Substitutions in a minibinder against a Chthoniobacter GreA/GreB family elongation factor

Target sequence: MSKAFTRESDDSGEEAALSRASTLPSGARNRMTVDGAERLQKELAVLADQKAQLEETGEGEISRDELRRVTSRMQALSQRLADAEVIAISESRGDEVRFGMFVTIRDAGGVEDEYRIVGVDEVDLEAGWISWLSPLAQAIVGRKIGDVVQFQAPAGEKKLHIVAVRPPS

Starting binder, 78 residues: DSEEEIRKLRALLQFLFPGGISEEEVERALERYRRRRRRRRISRRFRRAVRKMARLVGIDVDDDDAINVTYDIYASLR

Here is the predicted structure of the unmutated complex.
Amino acid sequence: MSKAFTRESDDSGEEAALSRASTLPSGARNRMTVDGAERLQKELAVLADQKAQLEETGEGEISRDELRRVTSRMQALSQRLADAEVIAISESRGDEVRFGMFVTIRDAGGVEDEYRIVGVDEVDLEAGWISWLSPLAQAIVGRKIGDVVQFQAPAGEKKLHIVAVRPPS
Amino acid sequence: DSEEEIRKLRALLQFLFPGGISEEEVERALERYRRRRRRRRISRRFRRAVRKMARLVGIDVDDDDAINVTYDIYASLR
Repeated sequence: MSKAFTRESDDSGEEAALSRASTLPSGARNRMTVDGAERLQKELAVLADQKAQLEETGEGEISRDELRRVTSRMQALSQRLADAEVIAISESRGDEVRFGMFVTIRDAGGVEDEYRIVGVDEVDLEAGWISWLSPLAQAIVGRKIGDVVQFQAPAGEKKLHIVAVRPPS
Repeated sequence: DSEEEIRKLRALLQFLFPGGISEEEVERALERYRRRRRRRRISRRFRRAVRKMARLVGIDVDDDDAINVTYDIYASLR
């Protein structure tokens, strides 16, 4: 089964807005890292250049469709950035787990992995960047290097050791 | 496809995507996955990431179904 290919046979374009709305609970703060906000601003700048170029040179239905798409994307990103609470990391608490920090955790089996606590728009499972709203993040925020944290996972209680904490470079 | 596997998948998804993933969304993702004629090729890096997260919650996710559904939901957040 894992060798079967699924490439572009799915039409997933119409689900983007739904998925984002489904990951931020009503009333929740939309926290964002400084580098996350910088990435959004950069994307907005690229889109603004694309929009200007389409407006100056583009004609016809394909160009109008692309202009609509770029404009809609820009509106969505602008709104997300406007709603964002950008959180900077203070150097004064370098041993405490806080939003935006990288955290090294050791499980009961001695396996160590690094995670980063980020906003919902910044989740990256391959990089180990988890939402600040996740059960793991909620269990470890405020803890310090050397702490042993117990949290109730769906499959049972887990014991985790906070091994290291570091800010983003 | 057992009831236990669905329960494990829901628990993993709630762990990965807190506050947003409804039972209805899980059901839709499962249905979409089951209807797919060709399986999506999922990178080793993504598989490793999902396994890493699942270990923290005590779930064994060497099942292609769980990884594929997780990827579908993850991709839709982008």

The target is a GreA/GreB family elongation factor from Chthoniobacter. The site is a largely nonpolar surface formed by target Y115, L125, P135, L136, F151 and P154, with the acidic D113 and E126 alongside. All structures and binding outcomes here are computed predictions, with no experimental measurements behind them.

In the starting model, binder L16, F46, A49 and Y74 gather around target L125. Binder F15 rests on target P135, L136 and F151, and binder P18 lies against target S131, L133 and S134. Binder S43 and R45 make polar contacts with target E126. Each mutant is made from and compared with the parent sequence, meaning the best design at that point.

1. E24→R in the binder is expected to leave affinity for the target about where it is. Position 24 lies in helix 2, and neither the glutamate nor the arginine keeps a steady contact with the target. The charge reversal probably matters little because it has no partner across the interface. The parent sequence keeps E24.

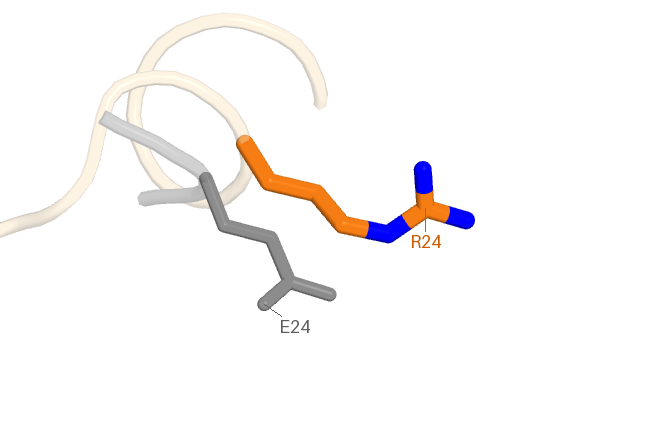
Binder E24→R, with the old side chain in gray and the new one in orange; target residues are blue in the close-ups, but none is near enough to appear here. Here and below, any dashes link polar atoms that lie close in one sampled model; the description keeps to bonds found in a majority of the models.

2. With R36→L, predicted binding deteriorates relative to the parent sequence. This binder loop position has no lasting target contact before or after. The binder shifts, however: its G19 backbone hydrogen bonds to target T23, its M53 meets target L125, and its Y74 hydrogen bonds to target D124. These added contacts do not explain the decline, and the substitution is dropped.

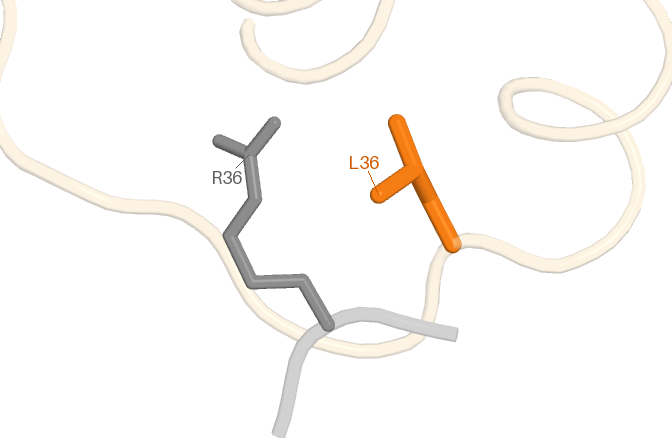
Binder R36→L, with the old binder overlaid on the new pose and no target residue close enough to draw.

3. All told, the A11→V mutant is predicted to bind much as the parent sequence does. Alanine and valine both sit against target P154 from helix 1, so the position appears to have room for a slightly larger nonpolar group. Elsewhere, binder Y74 reaches target V123 and the binder R78 backbone hydrogen bonds to target R73, while binder V57 leaves target A153. A11 stays.

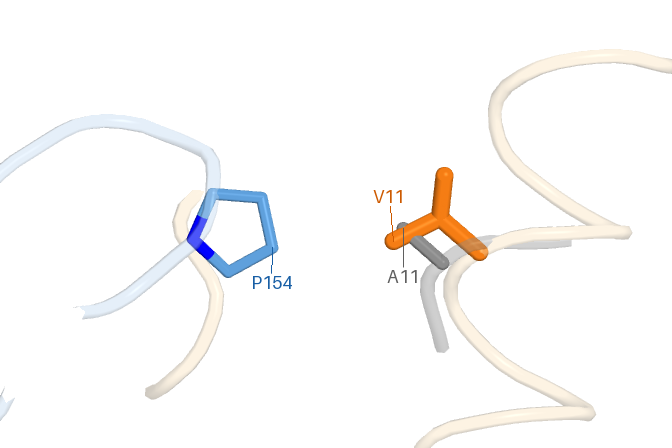
Binder A11→V beside target P154.

4. The mutant carrying G20→N and R39→H is modelled to engage the target about as strongly as the parent sequence. Both are binder loop positions that start without a steady contact. N20 gains a hydrogen bond to the backbone of target V120, while H39 finds no partner. The pose shifts, and binder Y74 hydrogen bonds to target D124. New hydrogen bonds need not bring a net benefit, since polar groups give up bonds with water to make them. Neither substitution is kept.

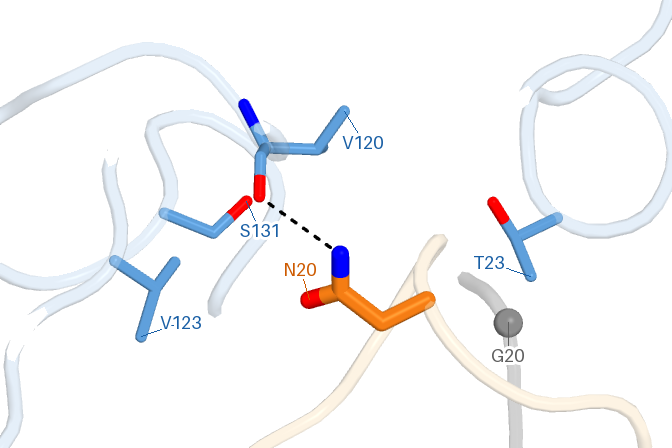
Binder G20→N near target T23, V120, V123 and S131, with the old binder overlaid on the new pose.

5. R40→F in the binder is expected to leave affinity essentially intact. Neither the arginine nor the phenylalanine holds a steady target contact from this loop. An aromatic ring generally helps when it is buried against a partner, and this one seems to find no such surface. R40 stays.

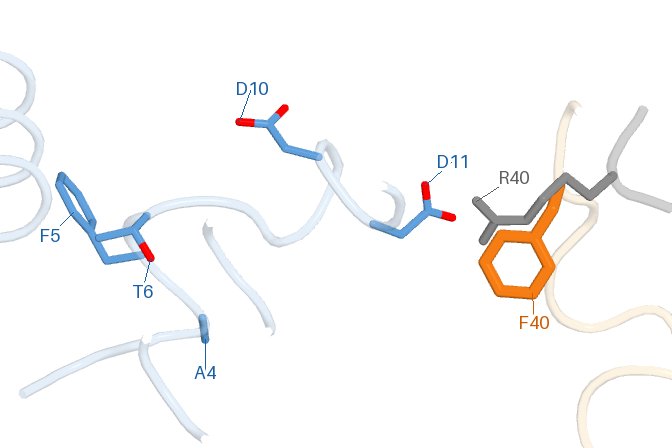
Binder R40→F with target A4, F5, T6, D10 and D11.

6. With Y74→D, predicted binding deteriorates sharply relative to the parent sequence. The tyrosine in helix 4 lies against target L125, whereas the mutant cannot be placed on the target with confidence, so its contacts are unknown. A plausible reading is that aspartate removes a large ring from a nonpolar patch and brings negative charge near target D124 and E126. The substitution is dropped.

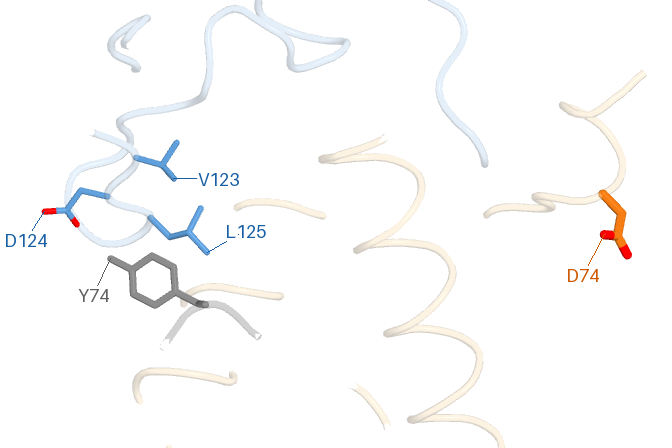
Binder Y74→D, with the mutant overlaid on the earlier design's pose beside target V123, D124 and L125.

7. All told, the R38→P mutant is computed to bind about as well as the parent sequence. Neither residue makes a lasting contact from this binder loop, which apparently tolerates proline's restricted backbone. The pose moves, and the backbones of binder G19, L77 and R78 form hydrogen bonds with target T23, R80 and R73, respectively. These bring no evident advantage, and R38 stays.

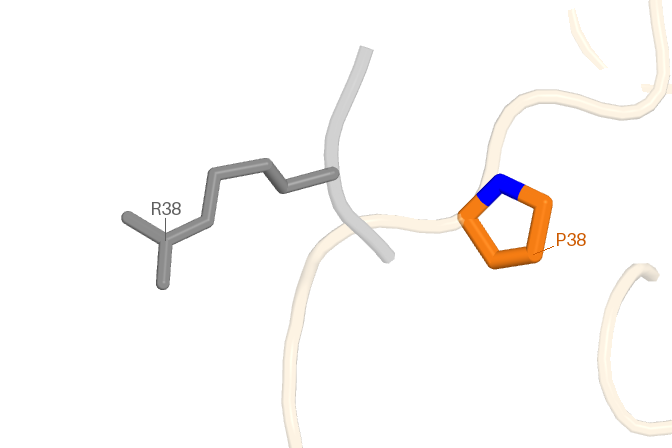
Binder R38→P, with the old binder overlaid on the new pose and no target residue within drawing range.

8. The Y74→W mutant is predicted to engage the target about as strongly as the parent sequence. Where tyrosine rests on target L125, tryptophan only grazes target V123. The binder shifts, and its F15, M53 and V57 lose touch with target L136, Y115 and A153, respectively. Taken with the aspartate mutant, this suggests that a bulky, uncharged side chain matters more at position 74 than tyrosine's exact contacts. Y74 is retained.

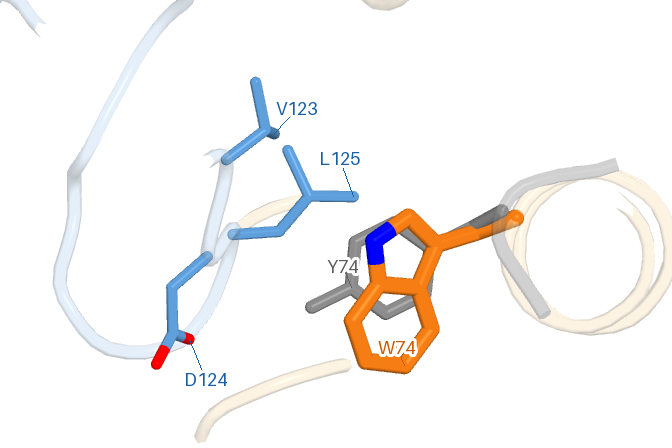
Binder Y74→W beside target V123, D124 and L125.

9. G19→L and R55→H together are expected to leave affinity roughly unchanged. In the binder loop, G19 brushes target S22 and P25, and leucine makes similarly faint contact with target T23. In helix 3, R55 lies against target V111, whereas histidine just reaches target D107. Binder M53 also comes away from target Y115. The lost packing appears dispensable, though the two substitutions could be offsetting each other. Neither is carried forward.

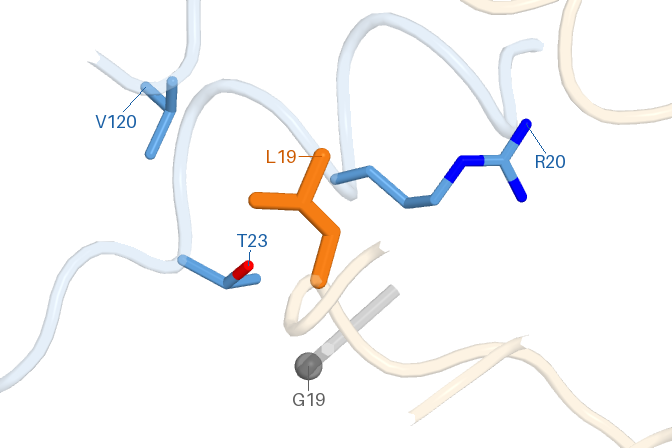
Binder G19→L near target R20, T23 and V120, with the old binder overlaid on the new pose.

10. With I59→M, predicted binding persists at about the level of the parent sequence. This loop isoleucine only skims target A155, and methionine has no steady contact at all. Binder V57 also loses its contact with target A153. Such a light touch probably costs little to give up. I59 stays.

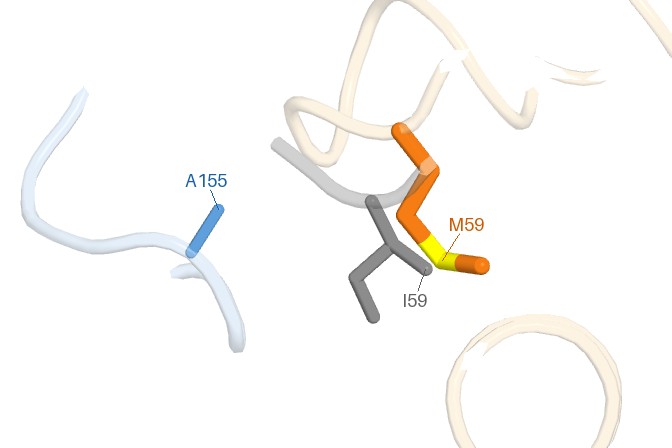
Binder I59→M beside target A155.

11. All told, the R78→N mutant is expected to bind much like the parent sequence. At the binder's C terminus, arginine has only glancing contact with target V123 and D124. Asparagine settles against target F5 and hydrogen bonds to target R20, while binder V57 leaves target A153. Chain ends are often mobile, which may limit what their contacts are worth. R78 is retained.

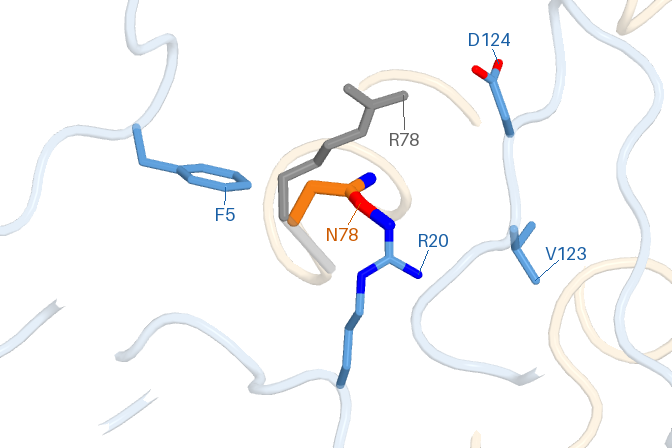
Binder R78→N with target F5, R20, V123 and D124.

12. The mutant carrying F15→M and R36→M is modelled to engage the target about as strongly as the parent sequence. In helix 1, methionine covers target P135, L136 and F151 just as phenylalanine does, suggesting that a flexible nonpolar chain can stand in for the ring. Binder position 36 still has no steady contact, and binder V57 loses target A153. The separate effects of the substitutions are unknown, and neither is kept.

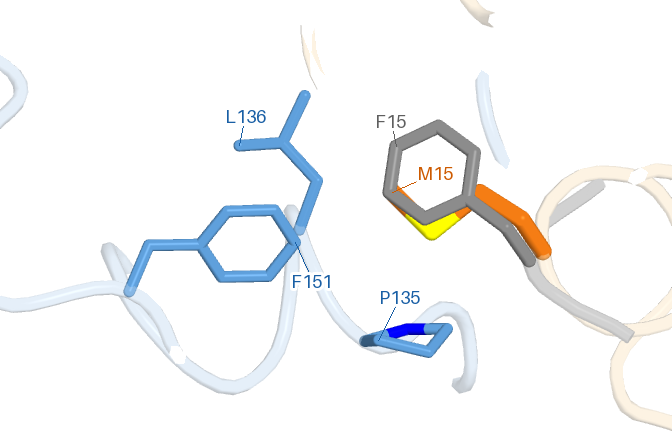
Binder F15→M against target P135, L136 and F151.

13. R28→E and V57→A together are expected to raise affinity for the target. In helix 2, R28 has no steady contact and glutamate just grazes target L18. In helix 3, alanine gives up valine's contact with target A153 but still rests on target P154 and keeps the backbone-to-backbone hydrogen bond with target A155. Binder L56 gains contact with target F151, while binder F15 loses target L136. The smaller side chain may let the helix settle more comfortably, or the glutamate may usefully offset the binder's many arginines. Neither substitution is tested alone, so the credit belongs to the pair, and both enter the parent sequence.

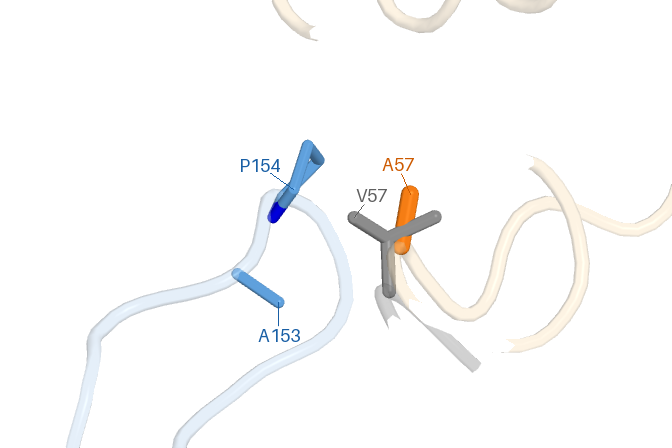
Binder V57→A beside target A153 and P154.

14. With R32→I and R45→L, predicted binding deteriorates relative to the new parent sequence. Position 32 in helix 2 has no steady contact in either form. In helix 3, leucine lies against target E126 as arginine does, but offers the acid no complementary charge. The pose shifts, breaking the salt bridge from binder K52 to target D113 and the hydrogen bond from binder Y74 to the target V123 backbone. Binder R55 pairs with target D113 instead, binder M53 meets target I130, and the binder G19 backbone bonds to target T23. Losing positive charge beside target E126 is a plausible cause, although R32→I may contribute. Both substitutions are dropped.

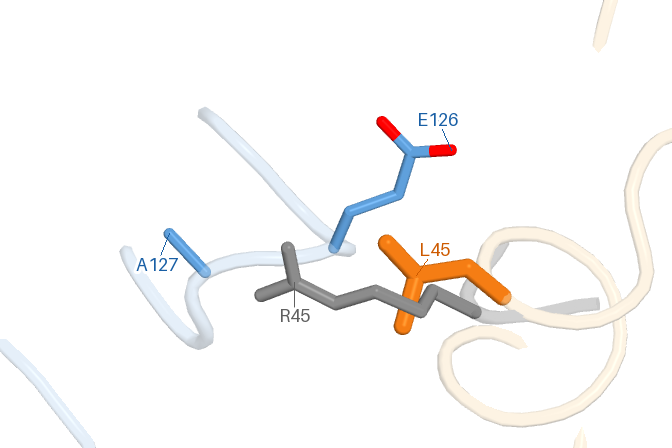
Binder R45→L beside target E126 and A127.

15. All told, the mutant carrying F17→I and Y71→P is predicted to bind far more weakly than the parent sequence. The loop residue F17 lies against target V123 and L125, and isoleucine holds neither contact. Binder position 71 has no steady target contact before or after, but it sits in helix 4, where proline is liable to disrupt backbone hydrogen bonding. As the pose shifts, binder K52 loses its salt bridge to target D113, binder L56 leaves target F151, and binder Y74 loses its bond to the target V123 backbone. Lost aromatic packing, a distorted helix or both could be responsible. Neither substitution is kept.

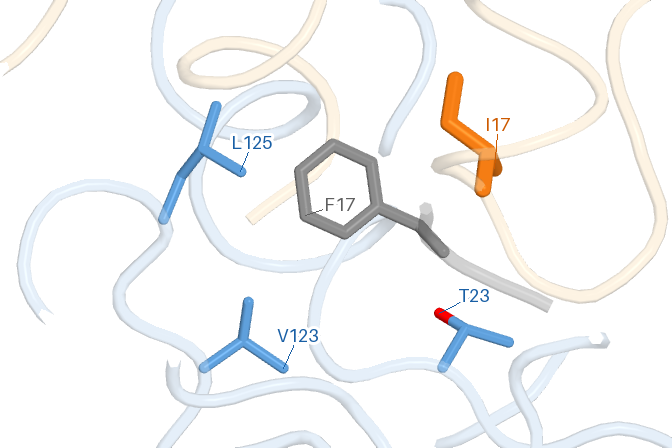
Binder F17→I with target T23, V123 and L125.

16. The G20→Q mutant is computed to engage the target more strongly than the parent sequence. Glycine makes no steady contact from this loop, whereas glutamine lies along target T23 and V120 and hydrogen bonds to the backbone of target T23. In the shifted pose, binder M53 meets target I130, binder L56 leaves target F151, and binder R78 replaces Y74 in bonding to the target V123 backbone. Glutamine's extra methylene may give it reach and packing that asparagine lacks in mutant 4, although that mutant also carries R39→H and comes from an earlier parent sequence. G20→Q is carried forward.

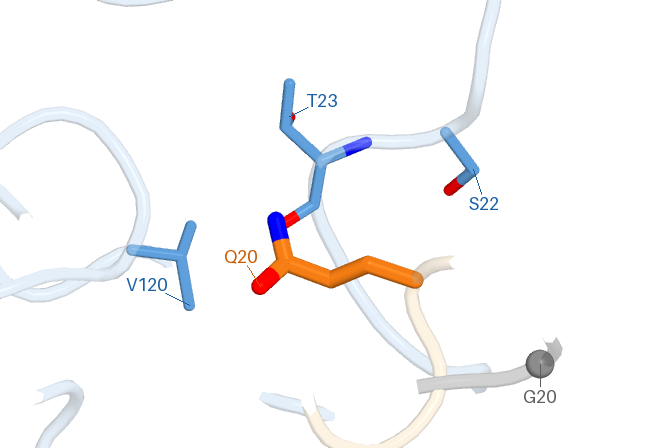
Binder G20→Q near target S22, T23 and V120, with the old binder overlaid on the new pose.

17. L16→F in the binder is expected to raise affinity for the target. Both side chains press on target L125 from helix 1, and the broader ring plausibly fills the space around it better. The pose adjusts: binder P18 gains contact with target S131, binder L56 meets target L136, and binder Y74 recovers its hydrogen bond to the target V123 backbone. In exchange, binder Q20, M53 and A57 come away from target V120, I130 and P154, respectively. L16→F joins the parent sequence.

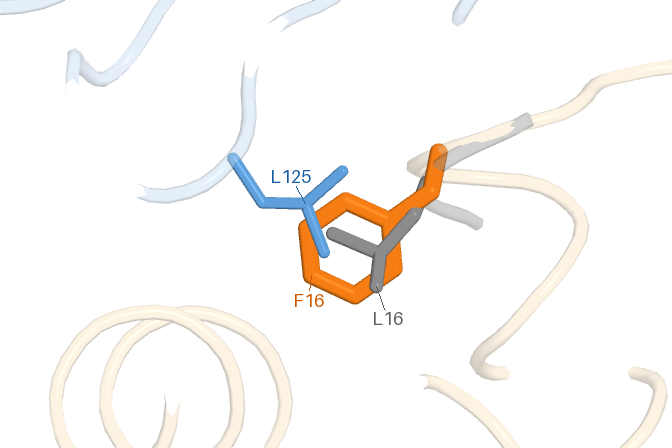
Binder L16→F against target L125.

The best design overall is mutant 17, which carries L16→F, G20→Q, R28→E and V57→A. It is predicted to bind far better than the starting design, and its interface is modelled with confidence.

Final binder sequence: DSEEEIRKLRALLQFFFPGQISEEEVEEALERYRRRRRRRRISRRFRRAVRKMARLAGIDVDDDDAINVTYDIYASLR

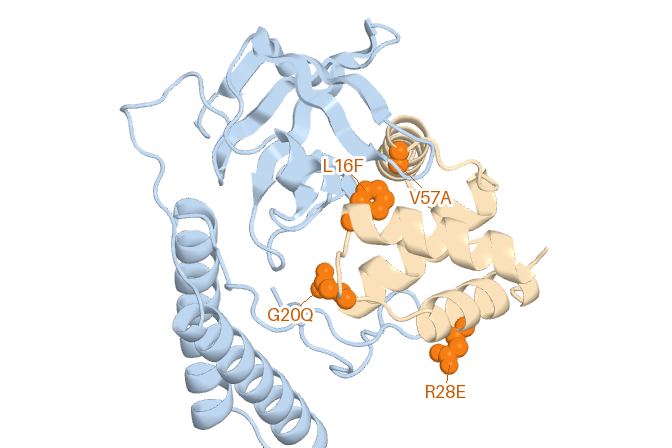
The whole final complex, with the target in pale blue, the binder in pale orange and the side chains that differ from the start as orange spheres.

Against this target, the predictions favor an aromatic cluster around target L125, built from binder F16, F17, F46 and Y74 along with the small A49. Phenylalanine is preferred to leucine at position 16, and position 74 accepts tyrosine or tryptophan. The target surface of P135, L136, F151 and P154 also suits nonpolar side chains, supplied by binder F15, M53, L56 and I59. Methionine appears tolerable at binder positions 15 and 59, and alanine at 57 is favored in combination with glutamate at 28.

Around this core, binder P18 covers target S131, L133 and S134, and the models favor a glutamine at binder position 20 that reaches the backbone of target T23. The target's acids have polar or basic partners: binder S43 and R45 at target E126, binder K52 at target D113, and binder R40 at target E8. Binder E25 pairs with target R20. Most of these pairings are seen in the model without being tested singly.

The predictions argue most strongly against aspartate at binder position 74 and against losing the F17 ring together with placing proline in helix 4. They also disfavor R36→L and the pairing of R32→I with R45→L, so even an arginine with no steady target contact is not always free to replace. Extra hydrogen bonds from loops or the chain end often bring no predicted gain, and are best judged by how the whole interface responds.